The target was a Brix domain-containing protein from an unclassified Methanobrevibacter.

Target sequence: MLISTSRKPSQKTRKFCKNLAYATDSTSVNRGKMNMRELLLKTIEVDEYNLAVVNEIKGNPSRISFYSNKGELLLTILIGVTLAKEKSNIAPSKLKLVSEVKELDVLSEILDLDLVDKAEDNYILVSKSDDSVARIHFINKFGDKREFQINVKKILEVTND

Starting minibinder: QLSLYELFIEAMEELIRAAKKAGDYKELIRLFEELFYAAISDSSSSSSGFDLDEDDFEDLYEAFRDDLEMLLLKQ

Backbone model:
């Protein structure tokens, strides 16, 4: 997956994109002055099937929109983030997805992950939450929950007409 | 009280009028619904004073322009 941002992203948004890229074995690219057509062309140029664009409000990562490299909107989520203080240098080689929130199962397709009922290590956990729609945790190869996490506040429905 | 998203809706309505003049009406309606959903997620939507500054409005407008561009590319 190729990850980019709005133009002139905050340092918090830049750190979020780097954390997400490491956690999902994805590539982050500076938006610069690229428009969406140029971002899609860049996605194809680097042999990625999907593009994620992160928008911010008040310098905080607030929305992720996921697109195919053909420009089809796949998913939009409204988010809050907890960034890790420690940098993880170990990208996962083969992630799995464990999901309790059916509407987010599509992340397995977007991230090219195996959707499984249970895993012990090296997986993304999408869990239900009392104070939000979902929480996304990242479990390392040792089975430890990382500090980096995404709070899903709302899932925007994609309509194809 | 005028909230951020009420002001945003008013700006969107001006863009709808501009799209009417350009003859690109259908797709703007779909984009408007997506941007409307994005605008309602503002964590500063409390009734206490105006929290959003010019940079926040620019962030919202950029998201709208990106979504509009993606919608137009599918044609």
């Amino acid at each position: 997956m190729l990850i980019s941002t709005s133009r002139k992203p905050s340092q918090k948004t830049r750190k979020f994109c780097k954390n997400l890229a490491y956690a999902t074995d994805s590539t982050s690219v500076n938006r610069g002055k690229m428009n969406m057509r140029e971002l899609l062309l860049k996605t194809i140029e680097v042999d990625e099937y999907n593009l994620a664009v992160v928008n911010e409000i008040k310098g905080n990562p607030s929305r992720i929109s996921f697109y195919s490299n053909k420009g089809e909107l796949l998913l939009t989520i409204l988010i809050g983030v907890t960034l890790a203080k420690e940098k993880s240098n170990i990208a996962p080689s083969k992630l799995k997805l464990v999901s309790e929130v059916k509407e987010l199962d599509v992340l397995s397709e977007i991230l090219d992950l195996d959707l499984v009922d249970k895993a012990e290590d090296n997986y993304i956990l999408v869990s239900k939450s009392d104070d939000s729609v979902a929480r996304i945790h990242f479990i390392n190869k040792f089975g430890d929950k990382r500090e980096f996490q995404i709070n899903v506040k709302k899932i925007l429905e994609v309509t194809n007409d | 009280q005028l909230s951020l998203y009420e002001l945003f809706i008013e700006a969107m309505e001006e863009l709808i009028r501009a799209a009417k003049k350009a003859g690109d009406y259908k797709e703007l309606i779909r984009l408007f619904e997506e941007l409307f959903y994005a605008a309602i997620s503002d964590s500063s939507s409390s009734s206490s004073g105006f929290d959003l500054d010019e940079d926040d409005f620019e962030d919202l407008y950029e998201a709208f322009r990106d979504d509009l561009e993606m919608l137009l590319l599918k044609q």

Every structure here was computed, and every effect rests on a prediction of the interface, with nothing measured.

## Mutant 1: L60F

We began with L60F, in the binder's third helix, and the predicted verdict was an equivalent binder. Leucine had rested against the target's I57, and phenylalanine did the same. Both are hydrophobic, and the larger ring found no additional partner, so the starting design remained our parent sequence.

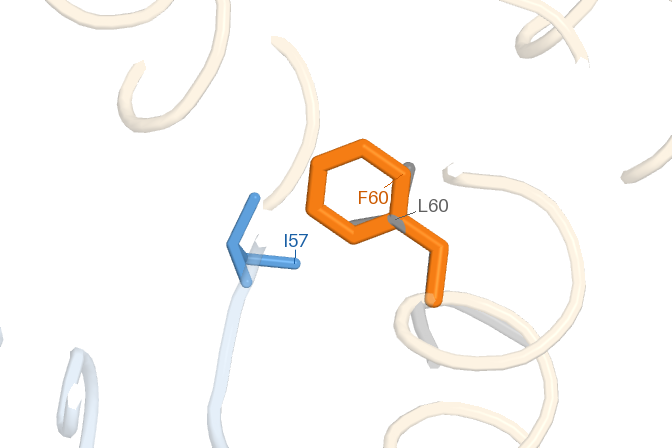
L60F beside the target's I57, with the old side chain gray, the new one orange and target residues blue, as in all the close-ups. Dashes in these pictures mark polar contacts in a single prediction; some don't hold up in repeat predictions, and the text doesn't count them.

## Mutant 2: E6D and E10I

Next came E6D and E10I, both in the first helix. Between this mutant and the parent sequence, the prediction favored neither. The glutamates had made no steady contact with the target. Now D6 formed a salt bridge with the target's K153, and I10 lay against its L78 and K154.

That looked like sensible chemistry, but the binder's R65 also came close to the target's R7, and the repulsion may have offset any benefit. The pair was not kept.

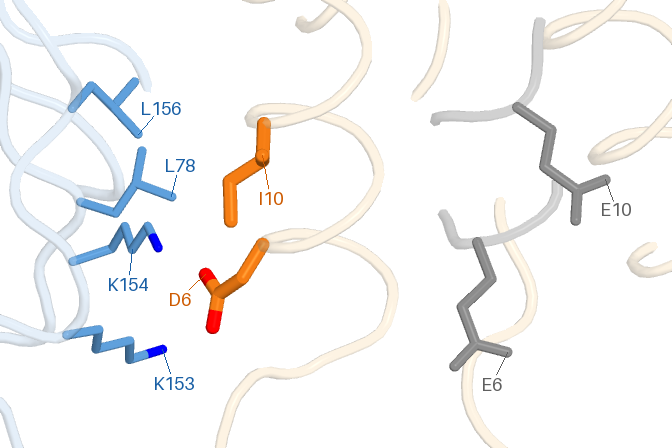
E6D and E10I near the target's L78, K153, K154 and L156, with the old binder laid onto the new pose.

## Mutant 3: E13H and K74S

With E13H in the first helix and K74S at the end of the third, the binder was expected to bind more tightly. E13 had lacked a steady partner, whereas H13 hydrogen-bonded to the target's R63 and leaned on T76 and L156. Histidine offers both polar atoms and a flat face, which suits such a mixed surface. Meanwhile, K74 had only grazed the target's G71 and E72, and the smaller serine settled against G71.

We could not divide the credit between these substitutions. Both went into the new parent sequence.

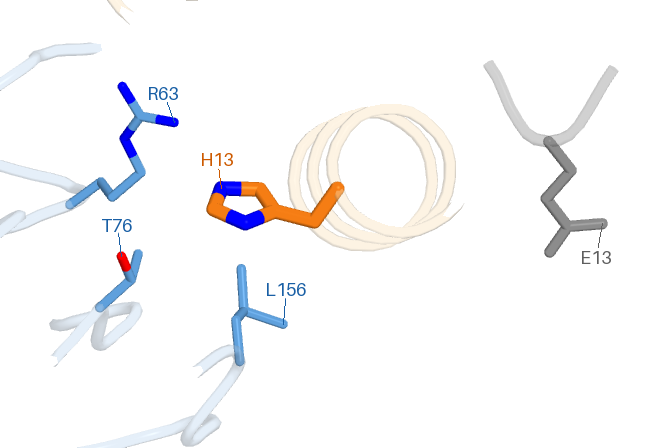
E13H with the target's R63, T76 and L156, the old binder laid onto the new pose.

## Mutant 4: Y5K

The binder bearing Y5K, in the first helix, was predicted to stick about as well as the parent sequence. Tyrosine had touched the target's I57 and hydrogen-bonded to S62. Lysine kept I57, but lost S62 and brought its positive charge near the target's K58.

Why was there no penalty? Perhaps because the binder's L2 and E6 gained contact with the target's K153. Tyrosine stayed.

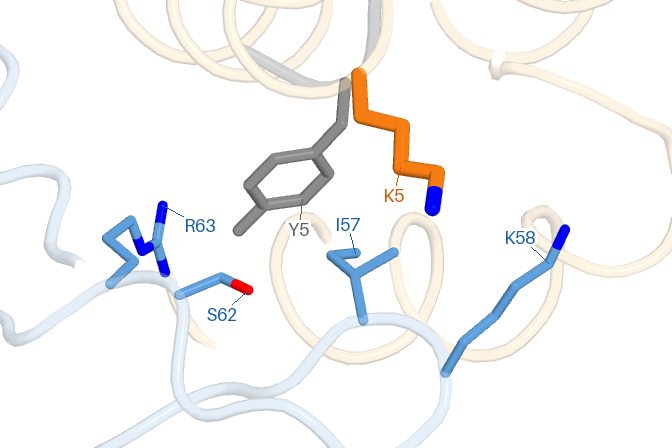
Y5K among the target's I57, K58, S62 and R63.

## Mutant 5: M12L

In the presence of M12L, again in the first helix, predicted binding was enhanced. Yet methionine had only brushed the target's R63, and leucine made no steady contact at all, so direct contacts did not explain the gain.

Elsewhere, the binder's E6 met the target's K153, D53 formed a salt bridge with K58, and L60 lay against I57. Leucine may have helped the helices sit together in a way that favored these contacts. This mutant became the parent sequence.

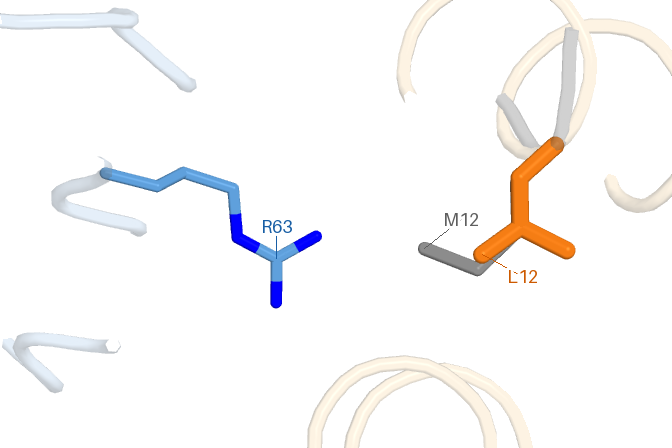
M12L near the target's R63.

## Mutant 6: E6L

E6L brought a large loss in predicted affinity. By now, this first-helix glutamate lay against the target's L78 and K153. Leucine kept the hydrophobic neighbor but lost the lysine, and the salt bridge from the binder's D53 to the target's K58 also disappeared.

A new salt bridge from the binder's R17 to the target's E157 did not compensate. The likely lesson was that an acidic side chain suited the spot beside K153, and E6L was dropped.

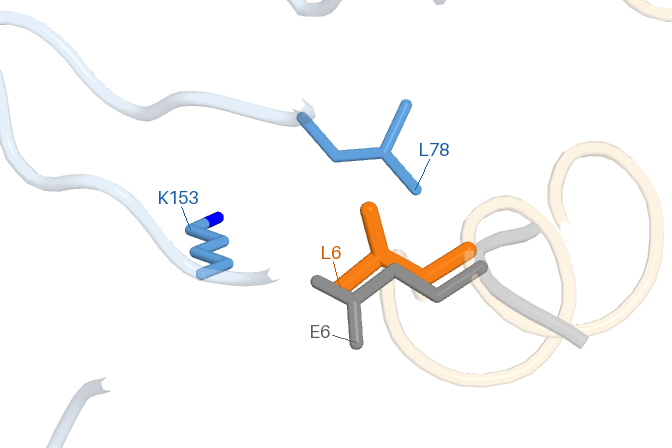
E6L beside the target's L78 and K153.

## Mutant 7: E6D, E10I and I29E

Here E6D and E10I returned, joined by I29E in the second helix. The computed verdict was an improved binder. D6 stayed against the target's L78 and formed a salt bridge with K153. Position 10 gave up a salt bridge to K154 and contact with L156, and its isoleucine rested on L78 and K154 instead, presumably using the lysine's hydrocarbon stem. Nearby, the binder's H13 and R17 engaged the target's E157.

Position 29 had no steady target contact before or after. It would be tempting to credit I29E, since the other pair had been neutral earlier, but the parent sequence had changed in between. All three were carried forward together.

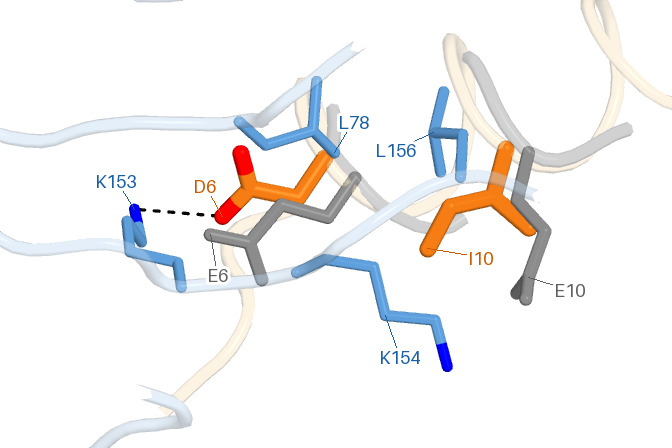
E6D and E10I against the target's L78, K153, K154 and L156.

## Mutant 8: I16R

We then compared I16R, in the first helix, with the parent sequence, and the parent was the better predicted binder. Isoleucine had made no steady target contact, while arginine reached the target's L73, a hydrophobic residue with no charge to complement its own.

At the same time, the binder's D53 lost the target's K58, and L60 lost I57. The substitution may have shifted how the binder sat, and it was discarded.

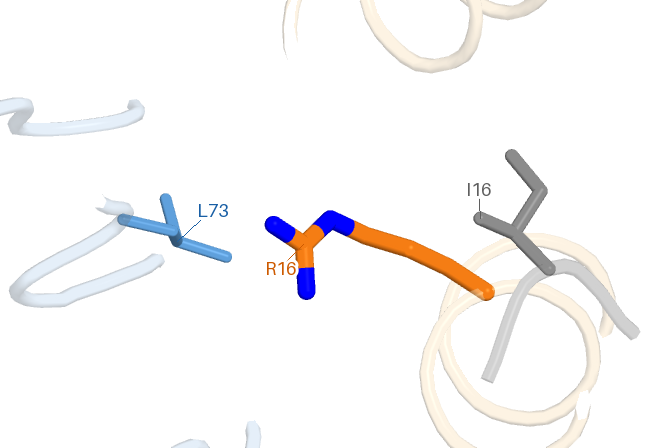
I16R next to the target's L73.

## Mutant 9: Y5L and D56E

With Y5L in the first helix and D56E in the third, the binder was expected to bind far less tightly. Leucine retained the target's I57 but not S62. Glutamate still touched K58, but lost the aspartate's salt bridge to it and its contact with I57. So keeping the charge did not keep the geometry.

Y5K had lost S62 without a penalty, which cast some suspicion on D56E, although it was never tested alone. Neither substitution was kept.

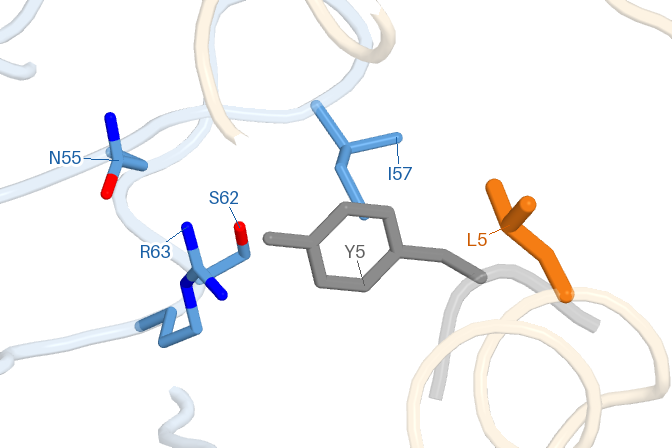
Y5L near the target's N55, I57, S62 and R63.

## Mutant 10: L2F, L35A and E54K

The binder bearing L2F, L35A and E54K was predicted to stick far worse than the parent sequence. In the N-terminal loop, F2 kept leucine's contact with the target's K153 and added K154. Positions 35 and 54, in the second and third helices, had no steady target contact in either form.

Those local contacts did not explain the drop. Alanine might have weakened the binder's core, or K54 might have made an acidic stretch less attractive to the target's K58, whose salt bridge with the binder's D53 vanished. The parent sequence stood.

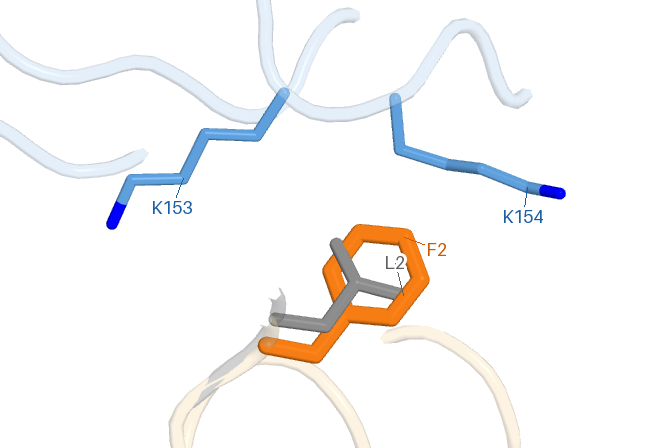
L2F beside the target's K153 and K154.

## Mutant 11: Y5H, H13P and D53Q

With Y5H and H13P in the first helix and D53Q in the loop before the third, modelled binding was greatly diminished. H5 held the target's I57 but lost S62. P13 gave up histidine's contact with L156 and its hydrogen bond to the E157 backbone, and proline also tends to disrupt helices. Neutral Q53 only skimmed K58, where aspartate had made a salt bridge.

Any of these could have contributed, and none was retained.

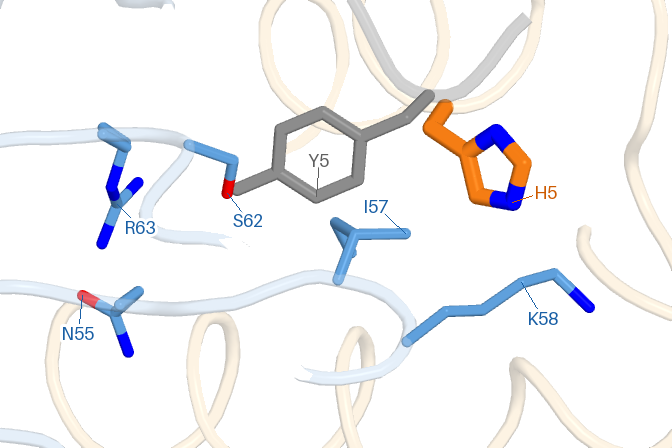
Y5H among the target's N55, I57, K58, S62 and R63.

## Mutant 12: A63S

A63S, in the third helix, gave a loss in predicted affinity. Alanine had sat at the fringe of the target's N55 and R63, and serine made a hydrogen bond to R63. Farther away, the binder's R17 lost contact with the target's E157.

A new hydrogen bond need not be a net gain. This one may not have repaid the cost of taking a hydroxyl out of water, and serine favors helices less than alanine. We kept alanine.

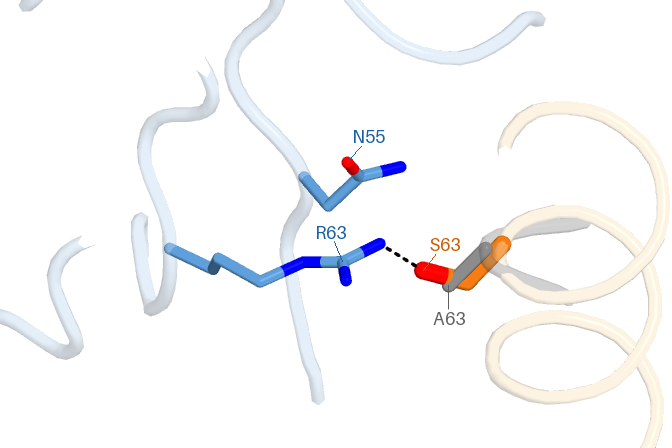
A63S facing the target's N55 and R63.

## Mutant 13: S47E

For S47E, the predicted verdict was an equivalent binder. This position lay in the serine-rich loop, where neither side chain made steady contact with the target. The added charge apparently had nothing to act on, and the parent sequence was unchanged.

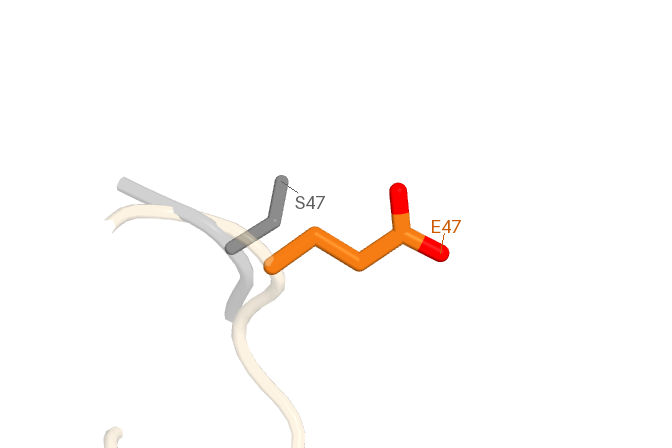
S47E, with no target residue close enough to be drawn.

## Mutant 14: D66P and S74T

Set against a mutant with D66P and S74T, both in the third helix, the parent sequence was the better predicted binder by a wide margin. D66 had formed a salt bridge with the target's R31 and rested on M36, while S74 had lightly touched G71.

The mutant could not be placed reliably on the target, so we had no new contacts to read. Proline was the likelier cause, since it removes the charge and can bend a helix, but it was not isolated. Both substitutions were dropped.

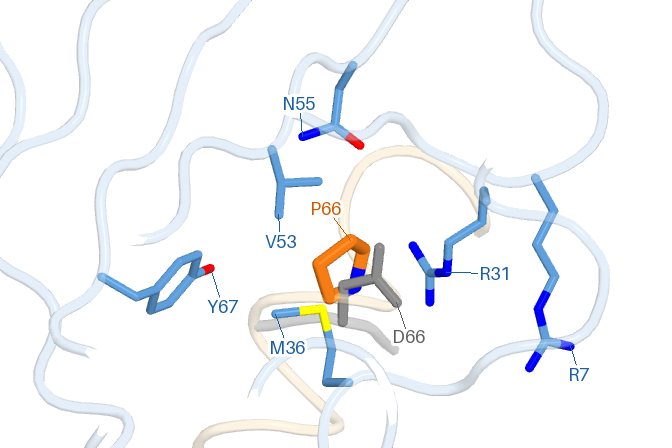
D66P with the target's R7, R31, M36, V53, N55 and Y67.

## Mutant 15: S3E and L60V

With S3E near the N-terminus and L60V in the third helix, weaker binding was expected. Glutamate, like serine, only grazed the target's K153. Valine scarcely reached I57, where leucine had made proper contact, and the binder's Y5 and I9 lost the target's S62 and L78, respectively.

Since phenylalanine had been tolerated at position 60, valine may simply have been too short, though S3E could share the blame. Neither went forward.

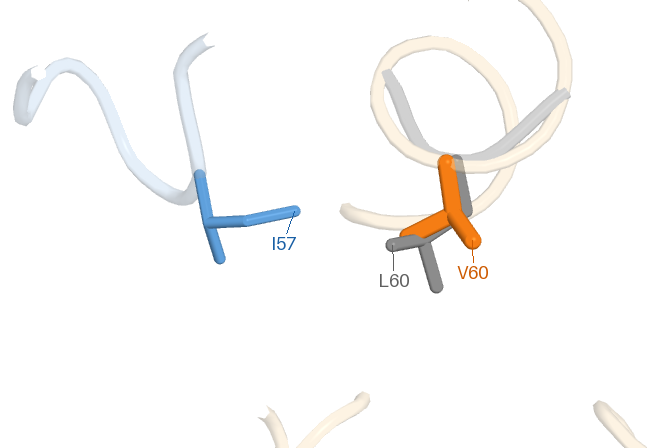
L60V beside the target's I57.

## Mutant 16: I9W

The binder bearing I9W, in the first helix, was predicted to stick about as well as the parent sequence. Isoleucine had touched only the target's L78. Tryptophan also spread across N55, I57, S62 and R63, and hydrogen-bonded to S62.

However, the binder's Y5 lost S62 and its R17 lost E157, so the large ring may have traded old contacts for new ones. Isoleucine stayed.

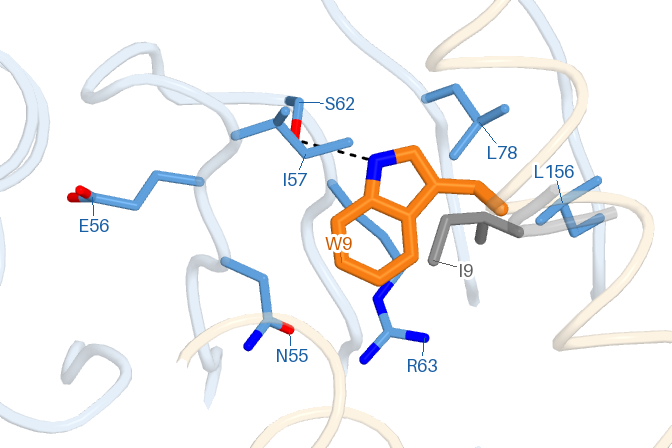
I9W among the target's N55, E56, I57, S62, R63, L78 and L156.

## What the predictions favored

The best design overall was mutant 7, carrying E6D, E10I, M12L, E13H, I29E and K74S. It had a confidently modelled interface and was predicted to bind far better than the starting design.

Final sequence: QLSLYDLFIIALHELIRAAKKAGDYKELERLFEELFYAAISDSSSSSSGFDLDEDDFEDLYEAFRDDLEMLLLSQ

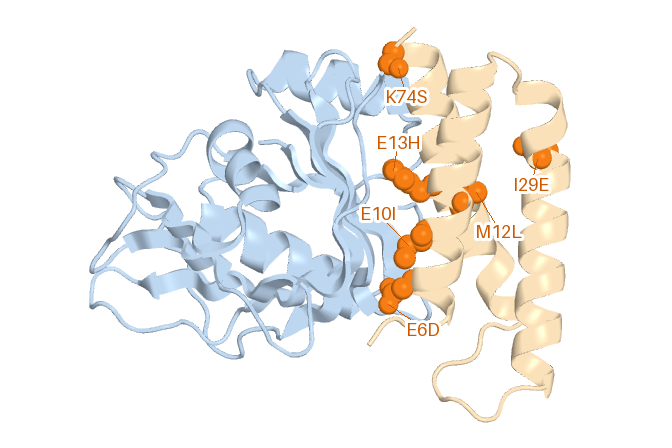
The whole final complex, with the target pale blue, the binder pale orange and the side chains that differ from the start as orange spheres.

So what did this target want? The predictions favored acidic side chains facing its basic ones. The binder's D6 paired with the target's K153, D53 and D56 with K58, E62 with R7, D66 with R31, and D67 with R63.

Between those charges, the best model placed hydrophobic side chains. The binder's Y5, L52 and L60 covered the target's I57, I9 and I10 met L78, and M70 and L73 lay around M36. H13 and R17 extended the interface along the target's L156 to T159. Several of these, including E62, D67, M70 and L73, were never varied, so their roles rested on the modelled contacts alone.

The predictions also preferred leucine to methionine at binder position 12, and disfavored leucine at 6, arginine at 16 and serine at 63. With less certainty, because other substitutions came along, they argued against prolines in the contacting helices, a short side chain at 60, and changes to the aspartates facing the target's K58. Larger aromatic side chains at 9 and 60 were tolerated, but brought no predicted gain.